Side-chain swaps in a nanobody against a DinB-like protein

The target was a DinB-like domain-containing protein from an unclassified Roseivirga.

Target sequence: MKKLVVLMMTALTMISPVEKETLSKKERKFATKYLESSMKDIFKSIKNLTPEQWNYQASPDSWSVAGACEHLLIAEQAIHQNITQNIIKNEKFRVIVPEATRVSDQTVIDIISDRSPAKRVKTAPPFEPKGLVKSPEDFIAKFKAARQINIDFTKSSQDDLKAYYFDSPAGKISAYQWIILLSAHAQRHHKQMKEVMENQGFPAQ

Starting nanobody, numbered sequentially along its chain: QVQLVESGGGLVQAGGSLRLSCAASGSTLSNYIVGWYRQAPGKQRELVAAIGSSGYASYADSVKGRFTLSRDNAKNTVYLQMNSLKPEDTAVYYCNVFASGDYWGQGTQVTVSS

Modelled complex:
């Protein structure tokens, strides 16, 4: 009787599996292609900027291309850390969100990438640029590394990324949708960079 | 204020191995991407490998399969294991952390003789 009870208790502790809902091939492909394209689109826009163009500000209160790029690098690193070390590590974020109330992937993209004046939000101080990224080449190297880490995570993670939810500017969204947010956020700031480059005061090459 | 100190460089024959260390003080590395860069004489500095807070790492094509990046958060240290070294791996190797500032170590020389 004691041996059977010990075996049953041991078996119970060893077979407490949580049912996992890993990303599908389609979800991995969509997210990784979007991560790649949003990055490459920025690199194409910035790679040939002169130092004067890189640091140009349309006004004292607005970011240069350099500032927007630095913000993206800060955010890429912080969001990766939050997904992998916080959101999916805490059972308090593993919640049932009724399908009728779930934010769609397209809604996340639309909300986060919207650069219209009514949707502009002041950046929190830890995410503000400090003039630390000195050139397009420096940014490209650092951001490529940071983005590739997120691409590789998205391709190979066996974590239950669709079961964990965390608050975002697009509402309470899944850890998978936080990966989608990385790309939409890069598009948002790419639009901001284009606004700077289209400013009449933008230096000639 | 973060300080980074690289170690483990030196002279090695082609085909040999070295293990570089990047030890940090002043802040924990656990929350940040740690990158290894190298600069050969007359060339631009290039990214070699980077490791995220998750432990996921990425590698330049020229080192993939030969170099392995790992982190020991208890020692606040990142390691670059370099195997099957080639003369073209000869460079000064730098570690980098982008945190509250852009921090670089002083570098460690790796020389691979043919």
């Amino acid at each position: 009787m004691k041996k059977l009870v010990v075996l049953m208790m041991t078996a119970l502790t060893m077979i407490s599996p949580v049912e996992k809902e890993t990303l599908s091939k389609k979800e991995r492909k969509f997210a990784t292609k979007y991560l790649e394209s949003s990055m490459k689109d920025i690199f194409k826009s910035i790679k040939n900027l002169t130092p004067e163009q890189w640091n140009y500000q349309a006004s004292p209160d607005s970011w240069s291309v350099a500032g927007a790029c630095e913000h993206l690098l800060i955010a890429e690193q912080a969001i990766h850390q939050n997904i992998t070390q916080n959101i999916i590590k805490n059972e308090k974020f593993r919640v049932i969100v009724p399908e009728a109330t779930r934010v769609s992937d397209q809604t996340v993209i639309d909300i986060i990438s919207d650069r219209s004046p009514a949707k502009r939000v002041k950046t929190a101080p830890p995410f503000e640029p400090k003039g630390l990224v000195k050139s397009p080449e420096d940014f490209i190297a650092k951001f490529k590394a940071a983005r590739q880490i997120n691409i590789d995570f998205t391709k190979s993670s066996q974590d239950d990324l669709k079961a964990y939810y965390f608050d975002s500017p697009a509402g309470k969204i899944s850890a998978y949708q936080w990966i989608i947010l990385l790309s939409a956020h890069a598009q948002r700031h790419h639009k901001q960079m284009k606004e700077v480059m289209e400013n009449q005061g933008f230096p000639a090459q | 204020q973060v300080q980074l100190v690289e170690s483990g460089g030196g002279l090695v024959q082609a085909g040999g191995s070295l293990r570089l260390s990047c030890a940090a003080s002043g802040s924990t590395l656990s929350n940040y991407i740690v990158g290894w860069y190298r600069q050969a004489p007359g060339k631009q500095r290039e990214l070699v490998a980077a490791i995220g807070s998750s432990g996921y790492a990425s590698y330049a094509d020229s080192v993939k399969g030969r170099f392995t990046l790992s982190r020991d958060n208890a020692k606040n240290t990142v390691y670059l294991q370099m195997n099957s070294l080639k003369p073209e791996d000869t460079a000064v190797y730098y570690c980098n952390v982008f945190a509250s500032g852009d921090y670089w170590g002083q570098g460690t020389q790796v020389t691979v003789s043919s």

All structures and binding changes described here were computed predictions, not measurements.

Candidate 1. With I33L/N96I, the complex was predicted to be far less stable than with the starting nanobody, which remained the incumbent. In the binder's CDR1, Ile33 had rested against target Gln77, Ala146 and Ile149, while Asn96 in CDR3 only grazed target Lys142. The variant could not be placed reliably, so there were no new contacts to explain the loss.

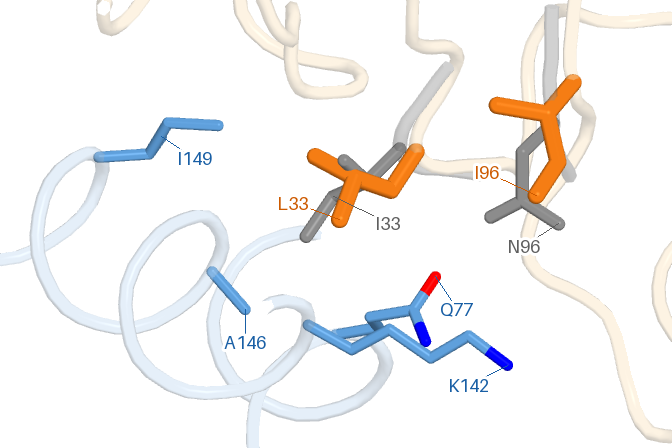
I33L/N96I near target Gln77, Lys142, Ala146 and Ile149, with old side chains gray, new ones orange and target residues blue. Each close-up shows one of several predicted models, with close polar atoms joined by dashes; only those that persist from model to model count as bonds in the text.

Candidate 2. In the modelling, I33Y/S58H appeared to compromise binding severely. Tyr33 kept the isoleucine's partners and added target His80, and His58 in CDR2 reached beyond target Gln148 to Ala145 and Ile149. Binder Tyr32, however, came away from target Gln77. A ring at position 33 may have crowded its neighbour, though neither swap was tested alone.

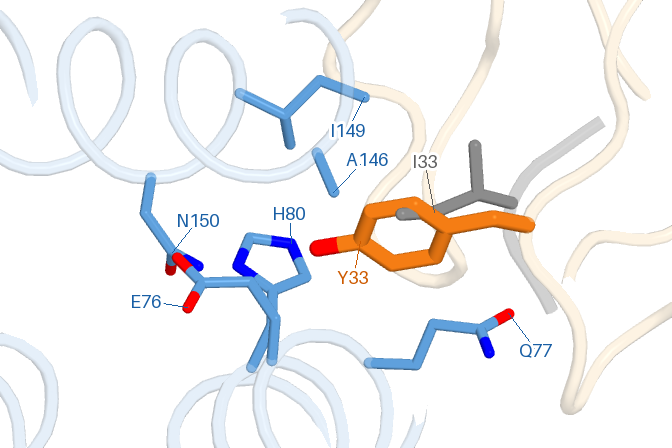
I33Y among target Gln77, His80, Ala146 and Ile149.

Candidate 3. I51V/A57E appeared to impair predicted binding greatly. Both CDR2 positions only skimmed the target around Ile149 and Asp152, before and after. Elsewhere the binder made some new contacts, but its Tyr32 left target Gln77. Repulsion between the new glutamate and target Asp152 was a possible cause, although such faint contact explained little.

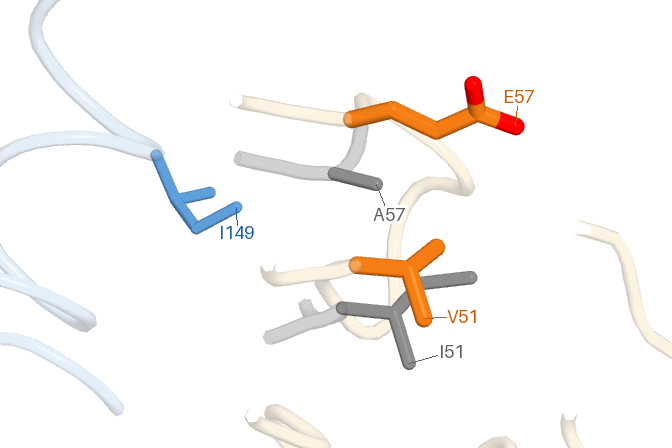
I51V/A57E beside target Ile149.

Candidate 4. As for G52S/S54N, this CDR2 variant was expected to bind far more loosely than the incumbent. Ser52 gained packing against target Ile149, but Asn54 gave up the serine's hydrogen bond to target His80 and its close fit with Thr84. Binder Ile33 also lost its backbone hydrogen bond to target Gln77, suggesting that the added bulk disturbed the neighbouring loop.

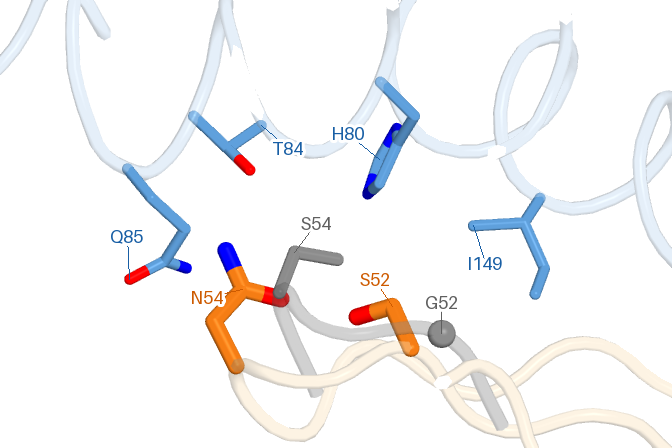
G52S/S54N with target His80, Thr84, Gln85 and Ile149.

Candidate 5. Once the binder acquired S53G/D102N, the modelled complex was much less stable. In CDR2, Gly53 traded the serine's packing against target Gln81 for a backbone hydrogen bond. In CDR3, Asp102 had formed a salt bridge with target Lys142 while lying near the like-charged Asp138. Neutral asparagine removed both the attraction and the repulsion, and only brushed target Leu132 and Lys134.

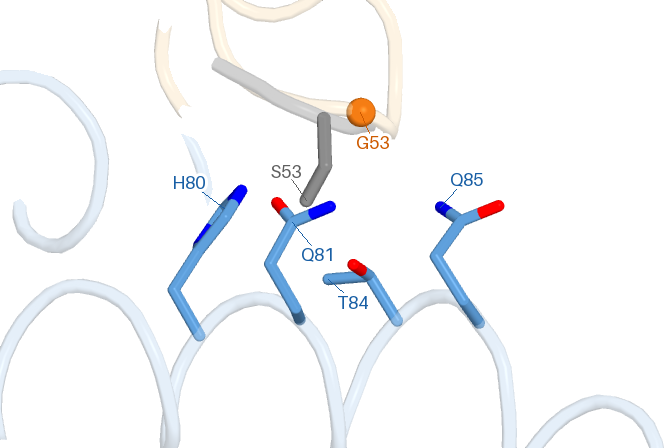
S53G near target His80, Gln81, Thr84 and Gln85.

Candidate 6. By the calculations, S54D/A57L appeared to weaken binding sharply. Ser54 had hydrogen-bonded to target His80, whereas Ala57 had hardly reached target Asp152. No dependable arrangement of the complex emerged. Partly burying a charge at position 54 might have been costly, but that remained conjecture.

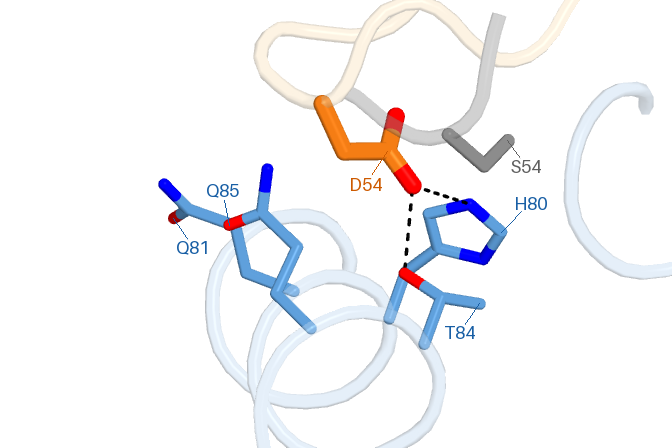
S54D alongside target His80, Gln81, Thr84 and Gln85.

Candidate 7. F98L/S100F appeared to improve predicted binding, and this candidate became the incumbent. In CDR3, Phe98 had spread across target Glu70, Leu73, Leu132, Val133 and Lys142, of which the smaller leucine kept only Lys142. Phe100 lay against target Ile74 and Lys130, where serine had made little contact. Farther away, binder Ser53 gained packing and a backbone hydrogen bond with target Gln85, so redistributing bulk in CDR3 may have helped CDR2 settle.

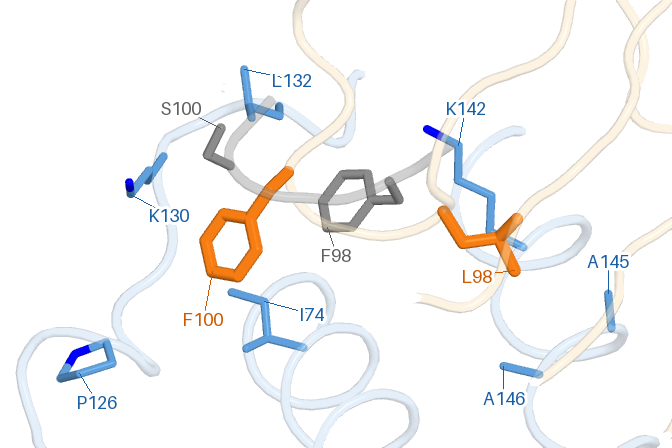
F98L/S100F with target Ile74, Lys130, Leu132 and Lys142.

Candidate 8. In the case of A99S/F100S, binding was predicted to be looser than the new incumbent's. Binder Ala99 had nestled against target Leu73 and Ile74, and Phe100 against Ile74 and Lys130, but the serines made only glancing contact. A hydroxyl at position 99 plausibly suited that hydrophobic patch poorly, although its effect could not be separated from removal of the ring.

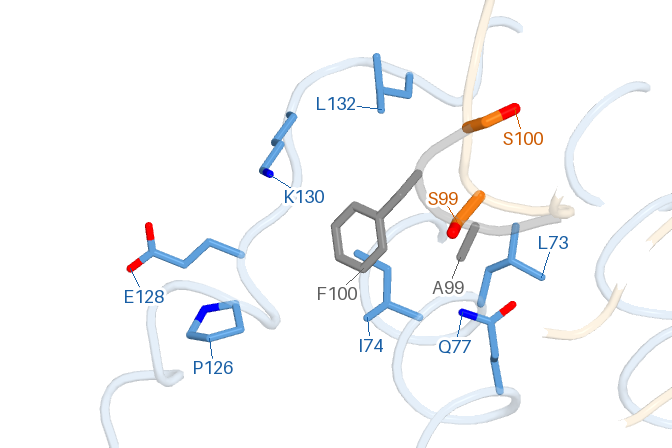
A99S/F100S near target Leu73, Ile74, Lys130 and Leu132.

Candidate 9. With T28I/S58Y, the complex was computed to be more stable, and both swaps were carried forward. Position 28 in CDR1 had no lasting contact with the target in either form. Tyr58 kept the serine's contacts with target Ala145 and Gln148 and extended to Ile149, which binder Ile33 also regained. Binder Ser30 and Ser53 added backbone hydrogen bonds to target Gln81. A ring covering this largely nonpolar helical surface was a plausible explanation, though it was not tested alone.

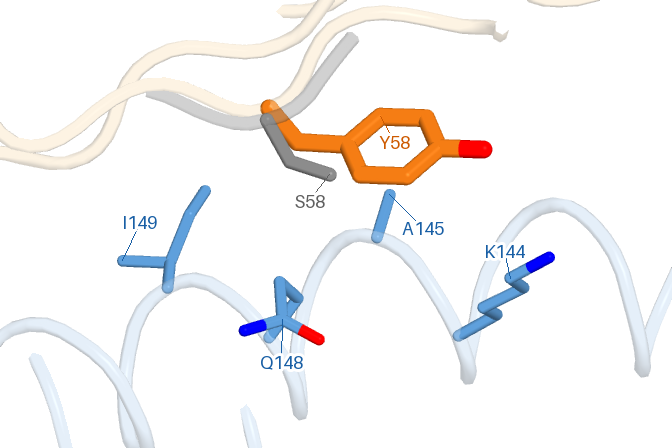
S58Y beside target Lys144, Ala145, Gln148 and Ile149.

Candidate 10. In the prediction, L98K/F100Y appeared to compromise binding badly. The incumbent's Leu98 had sat against target Ala146, and its Phe100 against target Ile74 and Lys130. The variant's placement was too uncertain to interpret, but lysine would have brought a charge to a nonpolar contact close to the positive target Lys142.

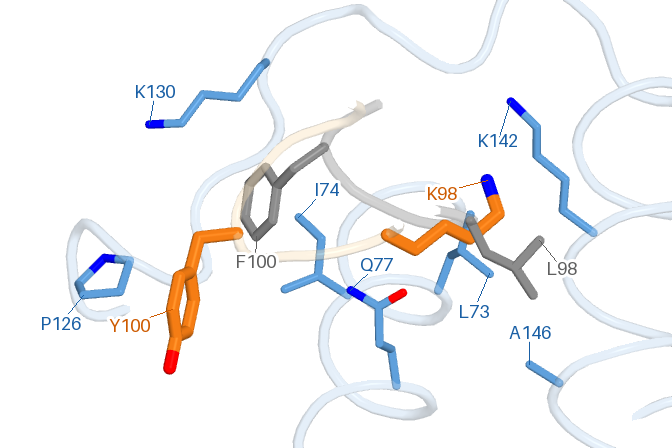
L98K/F100Y laid onto the earlier design's pose, near target Ile74, Lys130, Lys142 and Ala146.

Candidate 11. S54I/Y56H appeared to have little effect on predicted binding, so the incumbent stayed. Ile54 lost the hydrogen bond to target His80 but kept Thr84 and reached Phe153. Nearby in CDR2, His56 preserved the tyrosine's packing against target Asp152 and Phe153 and hydrogen-bonded to Ser156. These new contacts may have offset what the serine had provided.

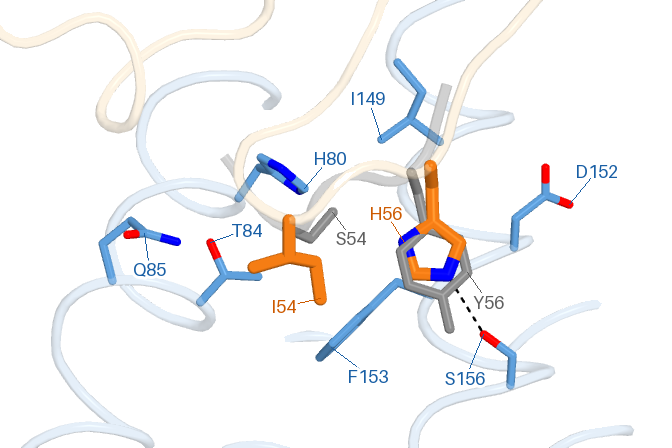
S54I/Y56H with target His80, Thr84, Asp152, Phe153 and Ser156.

Candidate 12. As for S30Y/Y58V, the binder was expected to hold the target far more loosely. In CDR1, Ser30 had made a backbone hydrogen bond to target Gln81, and Tyr30 bonded to both Gln81 and the backbone of Gln85. Binder Ser53, meanwhile, lost its bonds to target Gln81. Val58 touched the same residues as tyrosine, presumably over less surface. Either competition for the glutamine or the missing ring could have mattered.

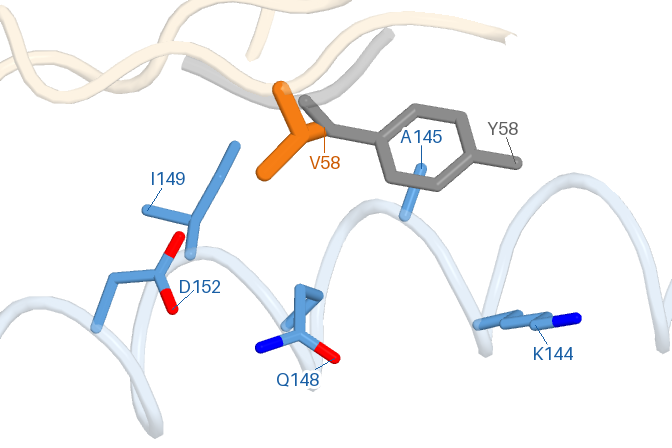
Y58V near target Ala145, Gln148, Ile149 and Asp152.

Candidate 13. When the binder took on I33N/A50L, the predicted complex became far less stable. Asn33 still touched target Gln77 but lost the backbone hydrogen bond there, along with the packing against Ala146 and Ile149. Leu50 in CDR2 reached target Ala145, Ala146 and Ile149, a patch that alanine had scarcely met. Covering it from another position apparently did not make up for losing the isoleucine.

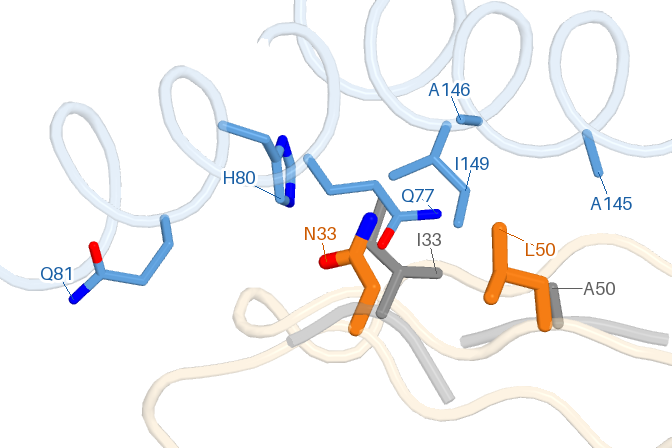
I33N/A50L among target Gln77, Ala145, Ala146 and Ile149.

Candidate 14. As modelled, S53N/S54Q appeared to undermine binding heavily. Ser53 had hydrogen-bonded to target Gln81 and Gln85, whereas Asn53 turned to His80 and Thr84. Gln54 stayed against target Thr84 but lost the serine's bond to His80. The longer amides probably fitted this closely approached helix less well, despite being polar too.

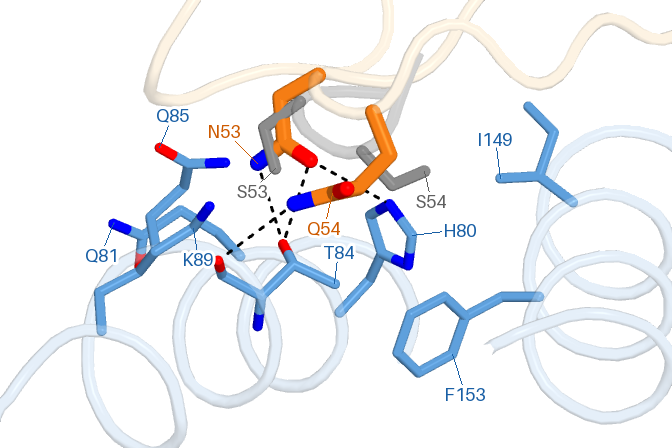
S53N/S54Q beside target His80, Gln81, Thr84 and Gln85.

Candidate 15. A99Q/D102L appeared to impair computed binding severely. Ala99 had fitted against target Leu73 and Ile74, with a backbone hydrogen bond to Gln77, and Asp102 had leaned on target Leu132. Glutamine may have been too large and polar for the alanine's site, but there was no trustworthy structure against which to check this.

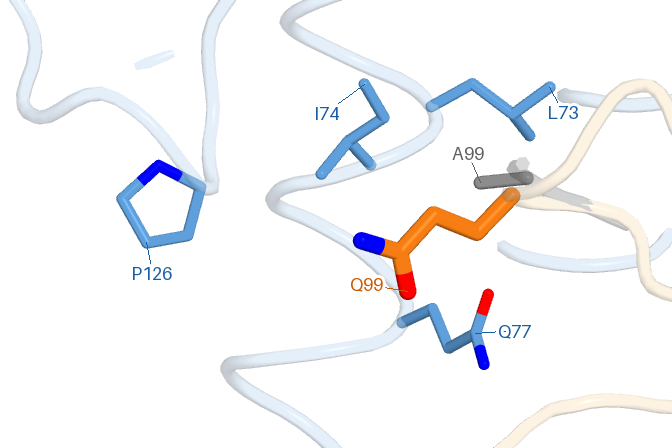
A99Q with target Leu73, Ile74, Gln77 and Pro126.

Candidate 16. For Y56V/L98Y, the prediction was much looser binding, with no well-defined position on the target. Tyr56 had covered target Asp152, Phe153 and Ser156, a span that valine would probably struggle to reach. The accompanying swap put a bulky, hydroxyl-bearing ring where Leu98 had met target Ala146, so either change could have been responsible.

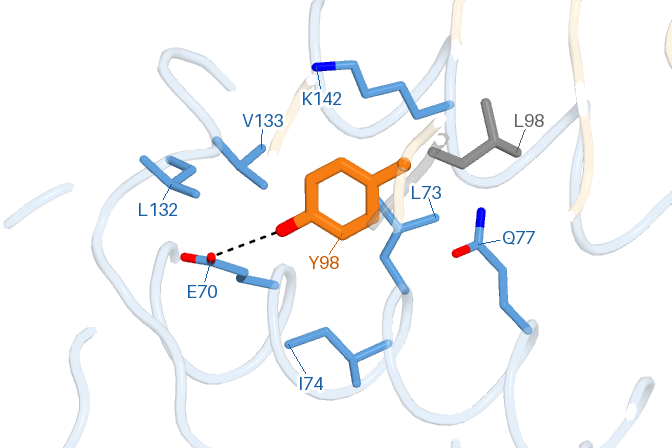
L98Y near target Glu70, Leu73, Gln77, Leu132 and Lys142.

Candidate 17. With A57K/F100G, the complex was predicted to be more stable, and this candidate became the incumbent. Gly100 gave up the ring's contacts with target Ile74 and Lys130, which suggested that they had been dispensable. Lys57, like alanine, only grazed target Ile149 and Asp152, while binder Tyr56 gained a hydrogen bond to target Ser156. The contacts did not clearly explain the gain, but attraction to target Asp152 or a more flexible CDR3 turn could have contributed.

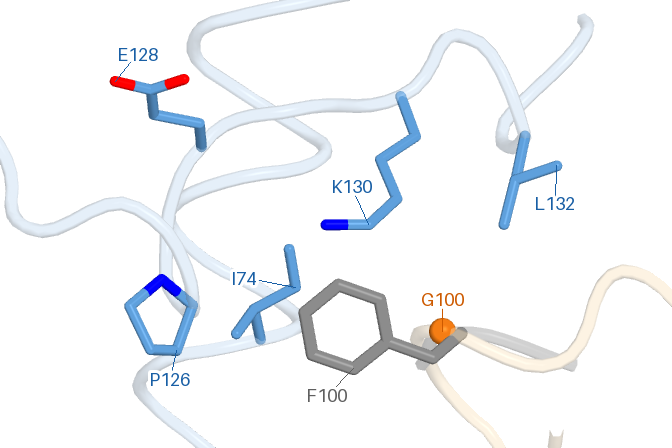
F100G alongside target Ile74, Pro126, Lys130 and Leu132.

Candidate 18. According to the modelling, I51L/L98H appeared to compromise binding greatly, and neither swap was kept. Ile51 had been at the fringe of target Ile149, while Leu98 had touched target Ala146 and made a backbone hydrogen bond to Gln77. The variant found no convincing placement. Histidine may have been too polar there, or the altered branching at position 51 may have shifted CDR2.

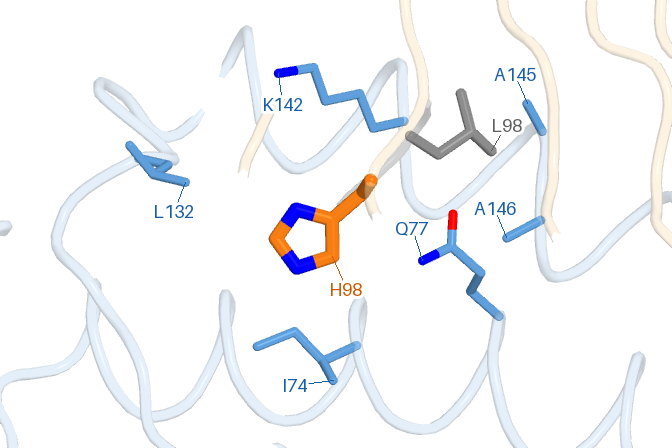
I51L/L98H laid onto the earlier design's pose, with position 98 shown near target Gln77, Lys142 and Ala146.

The best design was candidate 17, which carried T28I/A57K/S58Y/F98L/S100G relative to the starting nanobody and was predicted to bind far better than it.

Final sequence: QVQLVESGGGLVQAGGSLRLSCAASGSILSNYIVGWYRQAPGKQRELVAAIGSSGYKYYADSVKGRFTLSRDNAKNTVYLQMNSLKPEDTAVYYCNVLAGGDYWGQGTQVTVSS

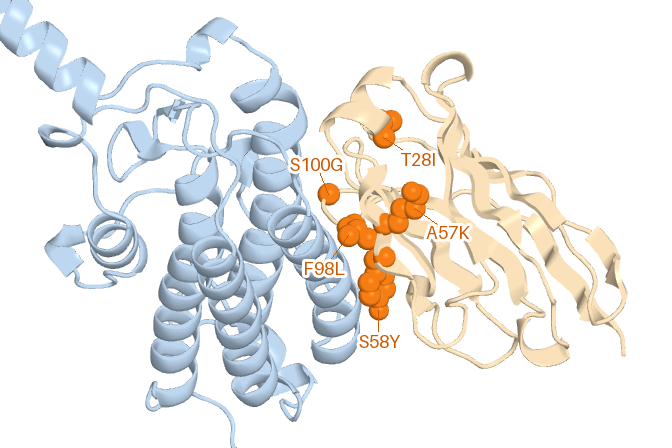
The whole final complex, with the target pale blue, the binder pale orange and side chains that differ from the start as orange spheres.

The final interface was modelled with confidence, and the predictions favored a binder that combined nonpolar packing with short polar side chains. Binder Ile33, Tyr58 and Leu98 together covered target Ala145, Ala146, Gln148 and Ile149, while the small Ala99 met target Leu73 and Ile74. Target Gln77 acted as a hub, taking backbone hydrogen bonds from binder positions 33, 98 and 99 and packing from Tyr32. Binder serines 30, 53 and 54 supplied hydrogen bonds along target His80, Gln81 and Gln85, and binder Tyr56 laid its ring over target Asp152 and Phe153. Framework Tyr37 and CDR3 Asp102 added contacts with target Lys142 and Leu132, respectively.

The favored pattern in the binder was therefore isoleucine at 33, leucine at 98, alanine at 99, tyrosine at 58, a ring at 56 and serines at 30, 53 and 54, although isoleucine at 54 was tolerated alongside histidine at 56. Position 100 needed no side chain when paired with lysine at 57. The predictions disfavored variants that replaced Ile33, put polar or charged side chains at 98 or 99, placed amides at 53 or 54, or introduced acids at 54 or 57. Because every candidate carried a pair of swaps, each of these single-position preferences remained an inference.